# Swaps in a nanobody against an HNH endonuclease

The target is an HNH endonuclease from Clostridiaceae.

Target sequence: MAQRSLRPCKQRGCKNLTRDITGYCLEHIHIYEERKAQRNKHYDKRIRYNKDKKYTKFYHSKEWERLREDILKTYNGIDIYSYYIENKIVIANTVHHIEEIKDNWDKRLDVDNLFPLSDVTHNNIHSLYSKDKKETQRLLVELLERFIKQFGISPLP

Starting nanobody, numbered sequentially along its chain: QVQLQESGGGSVQPGGSLTLSCAASGYTSSILIMGWFRQAPGKENEGVAAILVSGGLATYADSVKGRFTISRDNAKDTVYLRMNSLKPEDTAIYYCASALRGSVGGGPYDYWGQGTQVTVSS

Predicted complex (target, then binder):
Amino acid sequence: MAQRSLRPCKQRGCKNLTRDITGYCLEHIHIYEERKAQRNKHYDKRIRYNKDKKYTKFYHSKEWERLREDILKTYNGIDIYSYYIENKIVIANTVHHIEEIKDNWDKRLDVDNLFPLSDVTHNNIHSLYSKDKKETQRLLVELLERFIKQFGISPLP
Amino acid sequence: QVQLQESGGGSVQPGGSLTLSCAASGYTSSILIMGWFRQAPGKENEGVAAILVSGGLATYADSVKGRFTISRDNAKDTVYLRMNSLKPEDTAIYYCASALRGSVGGGPYDYWGQGTQVTVSS
């Protein structure tokens, strides 16, 4: 196997030679490792910031606002969870993603993934997700399907 | 068609406990949700607790959280409502109800029991 070429250590002022892939000699390899750790930390912070900005931008988009209004109109502004679980007619004022956009970005505009809720119910739903996410999602899907059938709602295109 | 039969009602003093049972019979394989509702004299029917049959997810009205527990025995098609720390305002007729997959009745639930009286008096 061919050896790596000998080259001067990358550390300023160092006269050692190295064959290491990093370009640092044994006395200065720790500088590479420290710089790598700092770049990874900065990269992780940037990635998290960009993801948060992406979600914020989506929720303010014209595309989302139009779909949200269409969903609320389609279901007559009714909190479907309160209707079935509490036997109450409560005004829906938000639209919940059954699969959250952070978990499945591609479903952010899927009408089958959108569930009308009140703010109070939305808080309760977060608690249920913490207990059993998959079963809560199944419940919401089945309530939505039942409401559509019960009231003869035409699906959105 | 589903039939629901409640049992376990009665009179207790405040702070007491009761457990209600609801046995389902008939075409029970289509049941999606079983729930408990109650109606006090002069008041509207209100939801108390509900359970999703497939996975056992339970939900509760705020007025009974921490005091009431809904559970289900899959083998017997029976749900239970264990009521602890009972208060006079819990006095009501308690109804069991079921919602079926694909059913399109006129209300949130398709079948209702005849009810069982719970009285909490000092």

All structures and binding effects described here come from computational prediction, not from measurement.

## G55→R

With G55→R in CDR2, the mutant is expected to be a weaker binder than the starting design. G55 only grazes target E135. An arginine might seem to suit that acidic neighbour, but the mutant cannot be placed reliably on the target, so the cause is unclear. The start remains the working design.

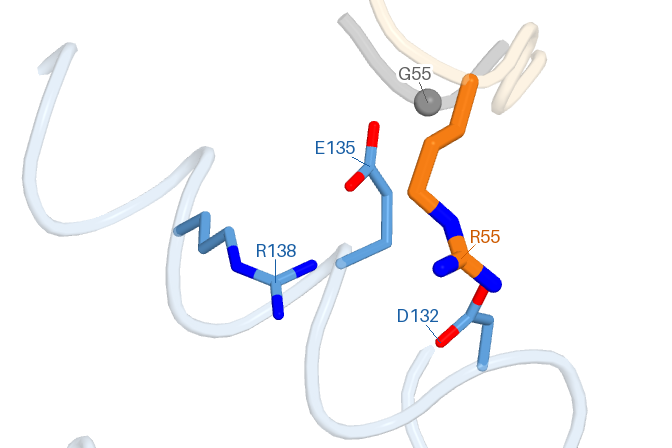
G55→R with target D132, E135 and R138, showing the old residue in gray, the new one in orange and the target's residues in blue. These views use one predicted model apiece and draw its polar contacts as dashes; the description keeps to bonds found in a majority of the models.

## Y109→R

The CDR3 swap Y109→R is predicted to be damaging and is dropped. Y109 hydrogen-bonds to the backbone of target Y84, while the mutant has no dependable bound arrangement. A flexible, charged chain may be a poor substitute for a ring that holds its hydroxyl in place.

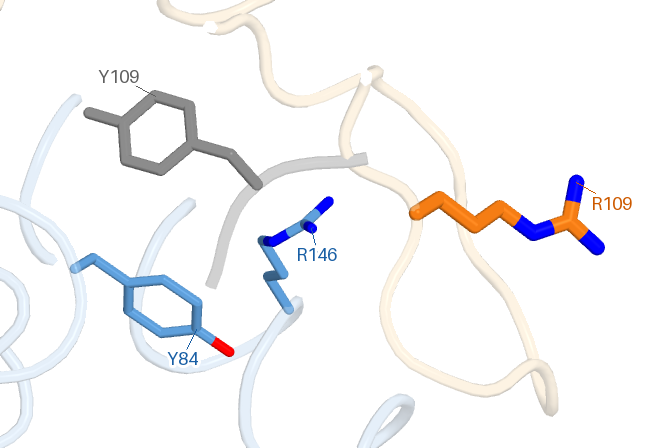
Y109→R overlaid on the earlier design's pose, with target Y84 and R146.

## L100→E

L100→E, also in CDR3, is expected to give a weaker binder and is not kept. L100 hydrogen-bonds to target R146 through its backbone. Glutamate could in principle keep that bond and add a salt bridge, yet the docking becomes uncertain. The leucine side chain may help shape the loop.

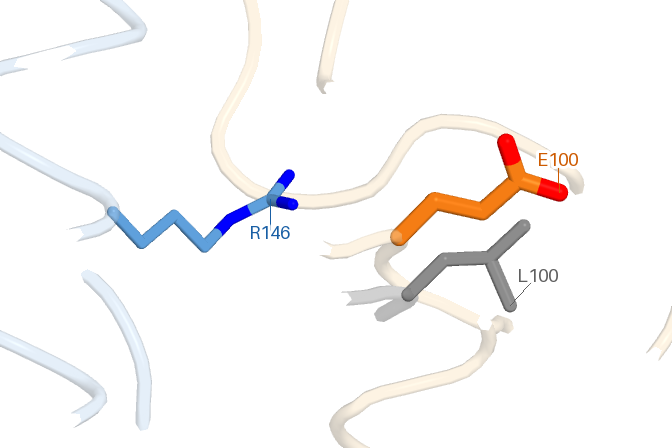
L100→E with target R146.

## I33→Q

In CDR1, I33→Q is predicted to be damaging, so isoleucine stays. I33 lightly brushes target I85, L139 and L143, all hydrophobic. The mutant's contacts cannot be assigned, but a polar amide plausibly fits this greasy patch poorly.

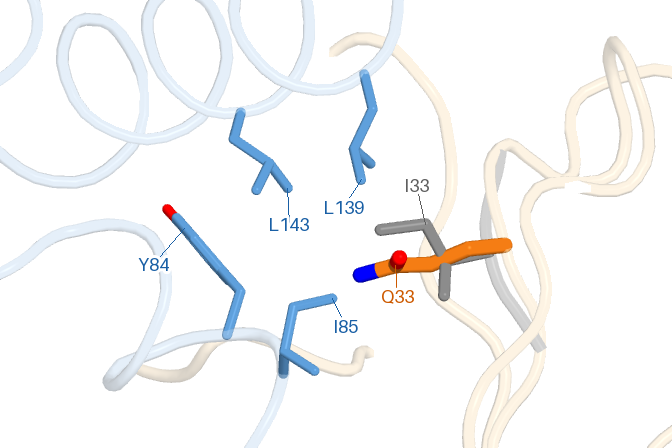
I33→Q superimposed on the earlier design's pose, with target Y84, I85, L139 and L143.

## P108→T

The CDR3 mutant P108→T is expected to be a weaker binder and is set aside. P108 rests against target Y83 and Y84, and its backbone hydrogen-bonds to target R146. With threonine, no clear binding mode emerges. Proline sits well against aromatic rings and stiffens a backbone, and either property could matter in this glycine-rich loop.

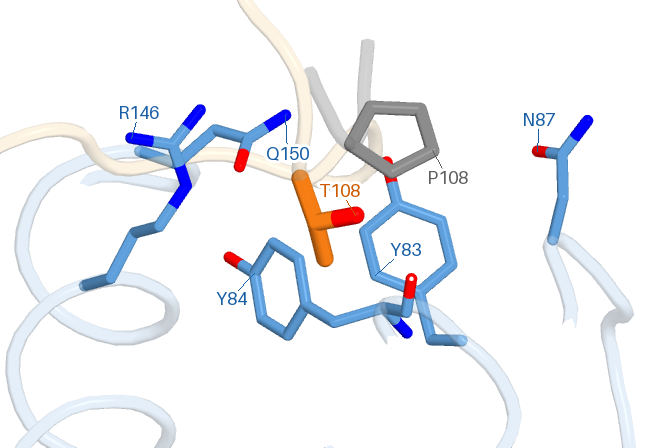
P108→T overlaid on the earlier design's pose, with target Y83, Y84, N87, R146 and Q150.

## L52→F

The CDR2 swap L52→F is predicted to be highly advantageous. Leucine packs against target L139 alone, whereas phenylalanine spans target R138, L139 and E142. The broad ring probably covers more of this helix, including the nonpolar stems of its charged side chains.

CDR3 gains contacts too: the backbones of G106 and G107 hydrogen-bond to target Q150 and R146 respectively, and P108 reaches target N87. This mutant becomes the working design.

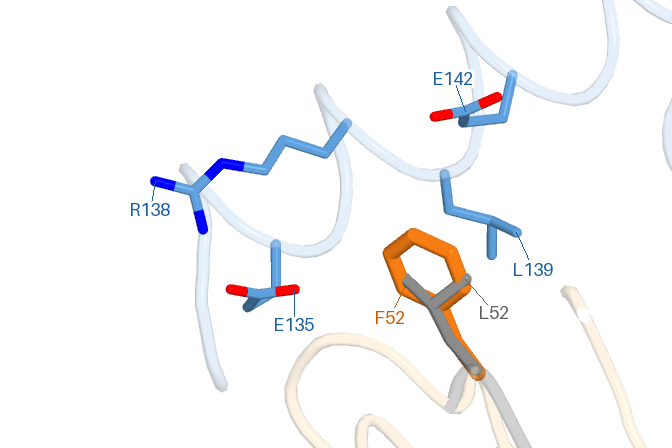
L52→F with target E135, R138, L139 and E142.

## F52→K

With F52→K, the nanobody is expected to be a much weaker binder than the working design. The ring's packing across target R138, L139 and E142 gives way to an ill-defined complex. Lysine lacks a flat hydrophobic face and would bring positive charge near R138, which may outweigh any attraction to E142. F52 stays.

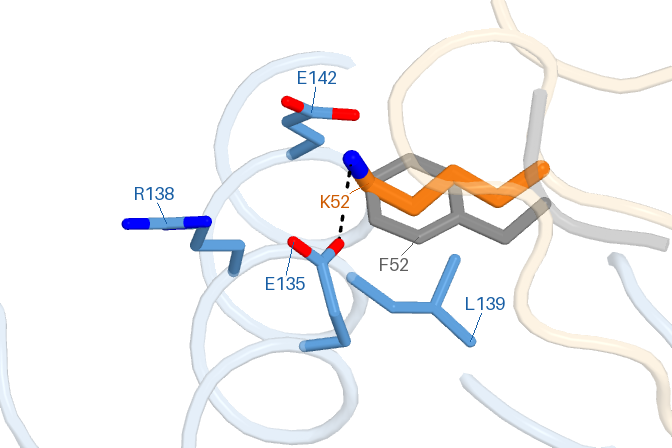
F52→K with target E135, R138, L139 and E142.

## P108→T on the F52 background

Repeated with F52 present, P108→T is predicted to be severely damaging and is dropped. Here the proline lies against target Y83, Y84 and N87, with its backbone bonded to target R146. Threonine again leaves the placement unresolved, suggesting that better CDR2 packing cannot make up for losing this proline.

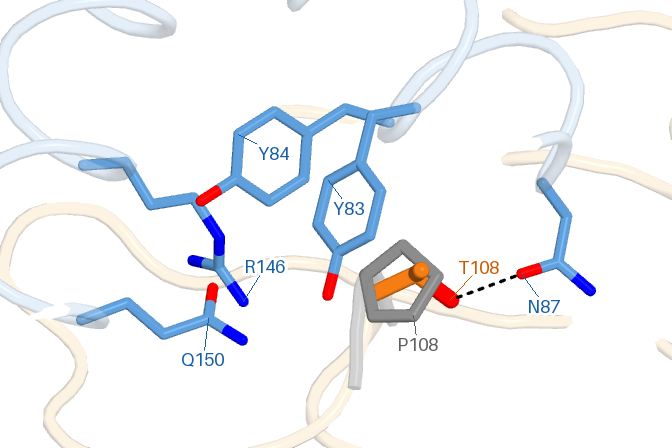
P108→T with target Y83, Y84, N87, R146 and Q150.

## Y109→L

A much weaker binder is expected from Y109→L, so the working design keeps its tyrosine. Y109 now both packs against target Y84 and hydrogen-bonds to its backbone. Leucine cannot make a side-chain hydrogen bond, and the mutant yields no trustworthy complex. Together with the arginine result, this suggests that neither a hydrogen-bond donor nor hydrophobic bulk is enough alone.

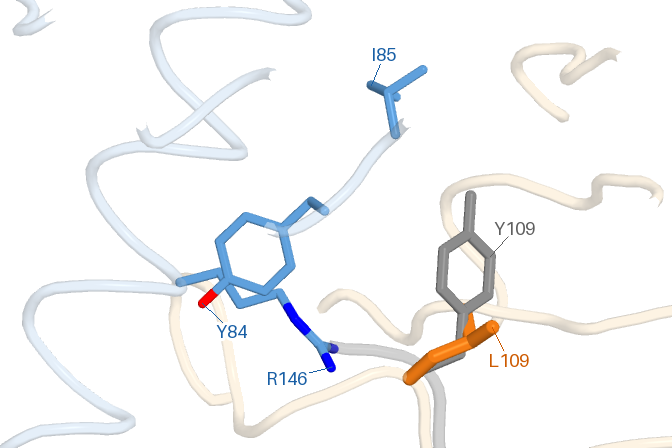
Y109→L superimposed on the earlier design's pose, with target Y84, I85 and R146.

## L100→V and P108→L

Made together, L100→V and P108→L are predicted to be very damaging, and neither is carried forward. Both original residues hold target R146 through their backbones, and P108 also meets target Y83, Y84 and N87. The mutant's position on the target is uncertain. The threonine results make the lost proline a likely contributor, but the two swaps' effects cannot be separated.

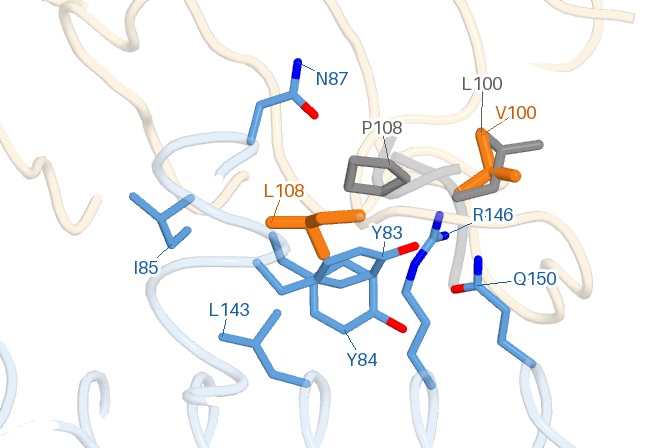
L100→V and P108→L overlaid on the earlier design's pose, with target Y83, Y84, I85, N87, L143, R146 and Q150.

## A58→M

The CDR2 mutant A58→M is expected to be a far weaker binder and is discarded. Alanine makes glancing contact with target L128 and K131, and methionine only skims L128, so the extra bulk adds no real packing. Next door, binder T59 loses a hydrogen bond to target Y81. These modest changes do not readily explain so large a drop.

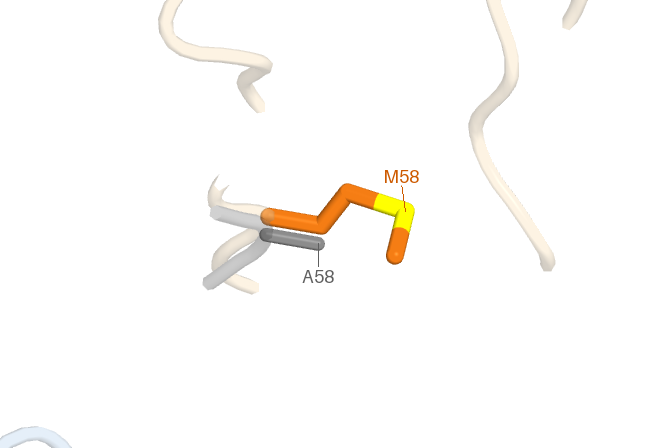
A58→M, with no target residue near enough to be drawn.

## S54→K

S54→K in CDR2 is predicted to be tolerated, leaving binding about the same. Serine is at the edge of contact with target E135. Lysine lies against target R138, which brings two positive charges close together, so added packing and repulsion may cancel. The working design retains S54.

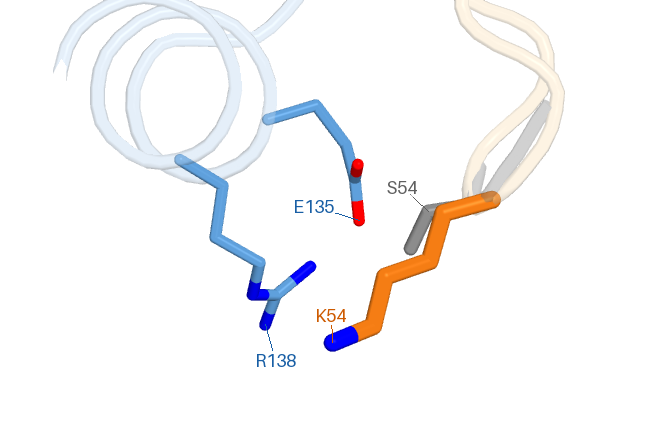
S54→K with target E135 and R138.

## L32→F and F52→Y

Combining L32→F in CDR1 with F52→Y in CDR2 is expected to give a stronger binder. L32 packs against target E142, while F32 also reaches target L143 and R146. Y52 keeps the ring's contacts with target R138, L139 and E142, extends to E135 and adds a hydrogen bond to E142.

Elsewhere, binder N45 gains a hydrogen bond to target N87, and binder R101 and V104 settle against target E142 and K149 respectively. The hydrogen bonds from binder T59 to target Y81 and from the binder's G106 backbone to target Q150 disappear. Wider aromatic coverage of the helix is a plausible source of the gain, though neither swap can be credited alone. Both enter the working design.

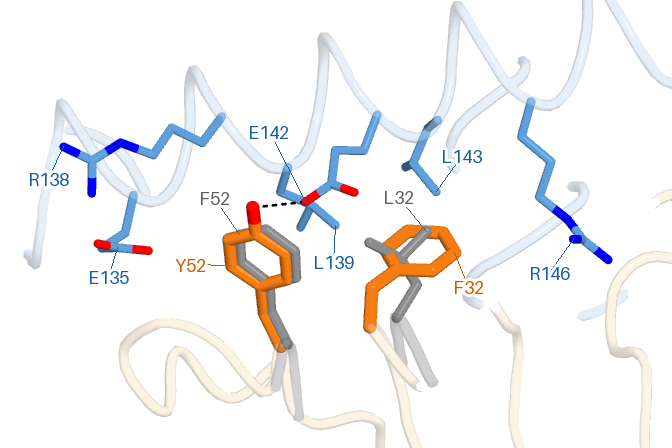
L32→F and F52→Y with target E135, R138, L139, E142, L143 and R146.

## G55→R on the F32/Y52 background

In this setting, G55→R is predicted to be advantageous and joins the working design. Glycine offers a backbone hydrogen bond to target E135. Arginine instead forms salt bridges with target D132 and E135 and lies along E135, complementing this acidic patch.

The same swap is predicted to be damaging in the starting design, which differs only at binder positions 32 and 52. The aromatic residues may seat the nanobody so that the arginine can reach its partners.

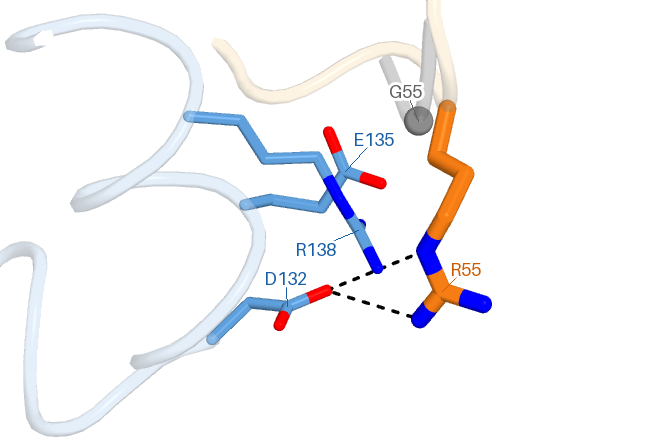
G55→R with target D132, E135 and R138.

## R55→N

R55→N is expected to produce a much weaker binder, so arginine stays. Asparagine still touches target E135 and hydrogen-bonds to target D132, but the salt bridges are gone. Binder T59 regains its bond to target Y81, while binder N45 and the G105 backbone lose theirs to target N87 and Q150 respectively. On this background, a short neutral amide seems unable to replace arginine's charge and reach.

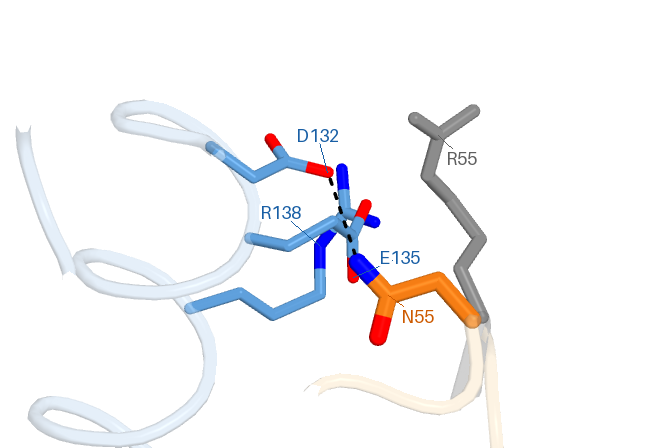
R55→N with target D132, E135 and R138.

## The resulting design

The best design carries L32→F, L52→Y (by way of F) and G55→R. It is expected to be a much stronger binder than the start, and its interface is modelled with confidence.

Final sequence: QVQLQESGGGSVQPGGSLTLSCAASGYTSSIFIMGWFRQAPGKENEGVAAIYVSRGLATYADSVKGRFTISRDNAKDTVYLRMNSLKPEDTAIYYCASALRGSVGGGPYDYWGQGTQVTVSS

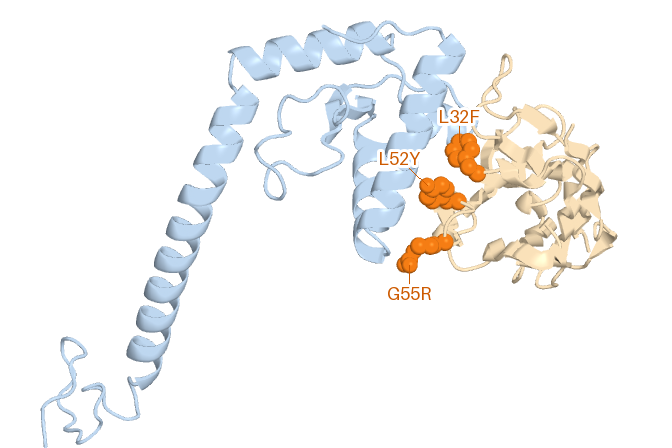
The whole final complex, with the target in pale blue, the binder in pale orange and the side chains that differ from the start as orange spheres.

## What this target wants from a binder

Along the target helix from E135 to R146, the predictions favor aromatic side chains. Phenylalanine at binder position 52 gives a large predicted gain, and Y52 paired with F32 improves on it. With that pair in place, they favor arginine at binder position 55, facing target D132 and E135.

They also favor keeping CDR3's L100, P108 and Y109, which between them engage target Y83, Y84 and R146, and keeping binder I33 hydrophobic beside target L139. Other modelled contacts remain untested by swaps. Binder R101 and D110 form salt bridges with target E142 and R146 respectively, and framework residues F37, N45 and G47 meet the target at E86 and N87.

The predictions argue against lysine at binder position 52, glutamine at 33, asparagine in place of R55 and methionine at 58. Lysine at binder position 54, beside target R138, offers no predicted benefit.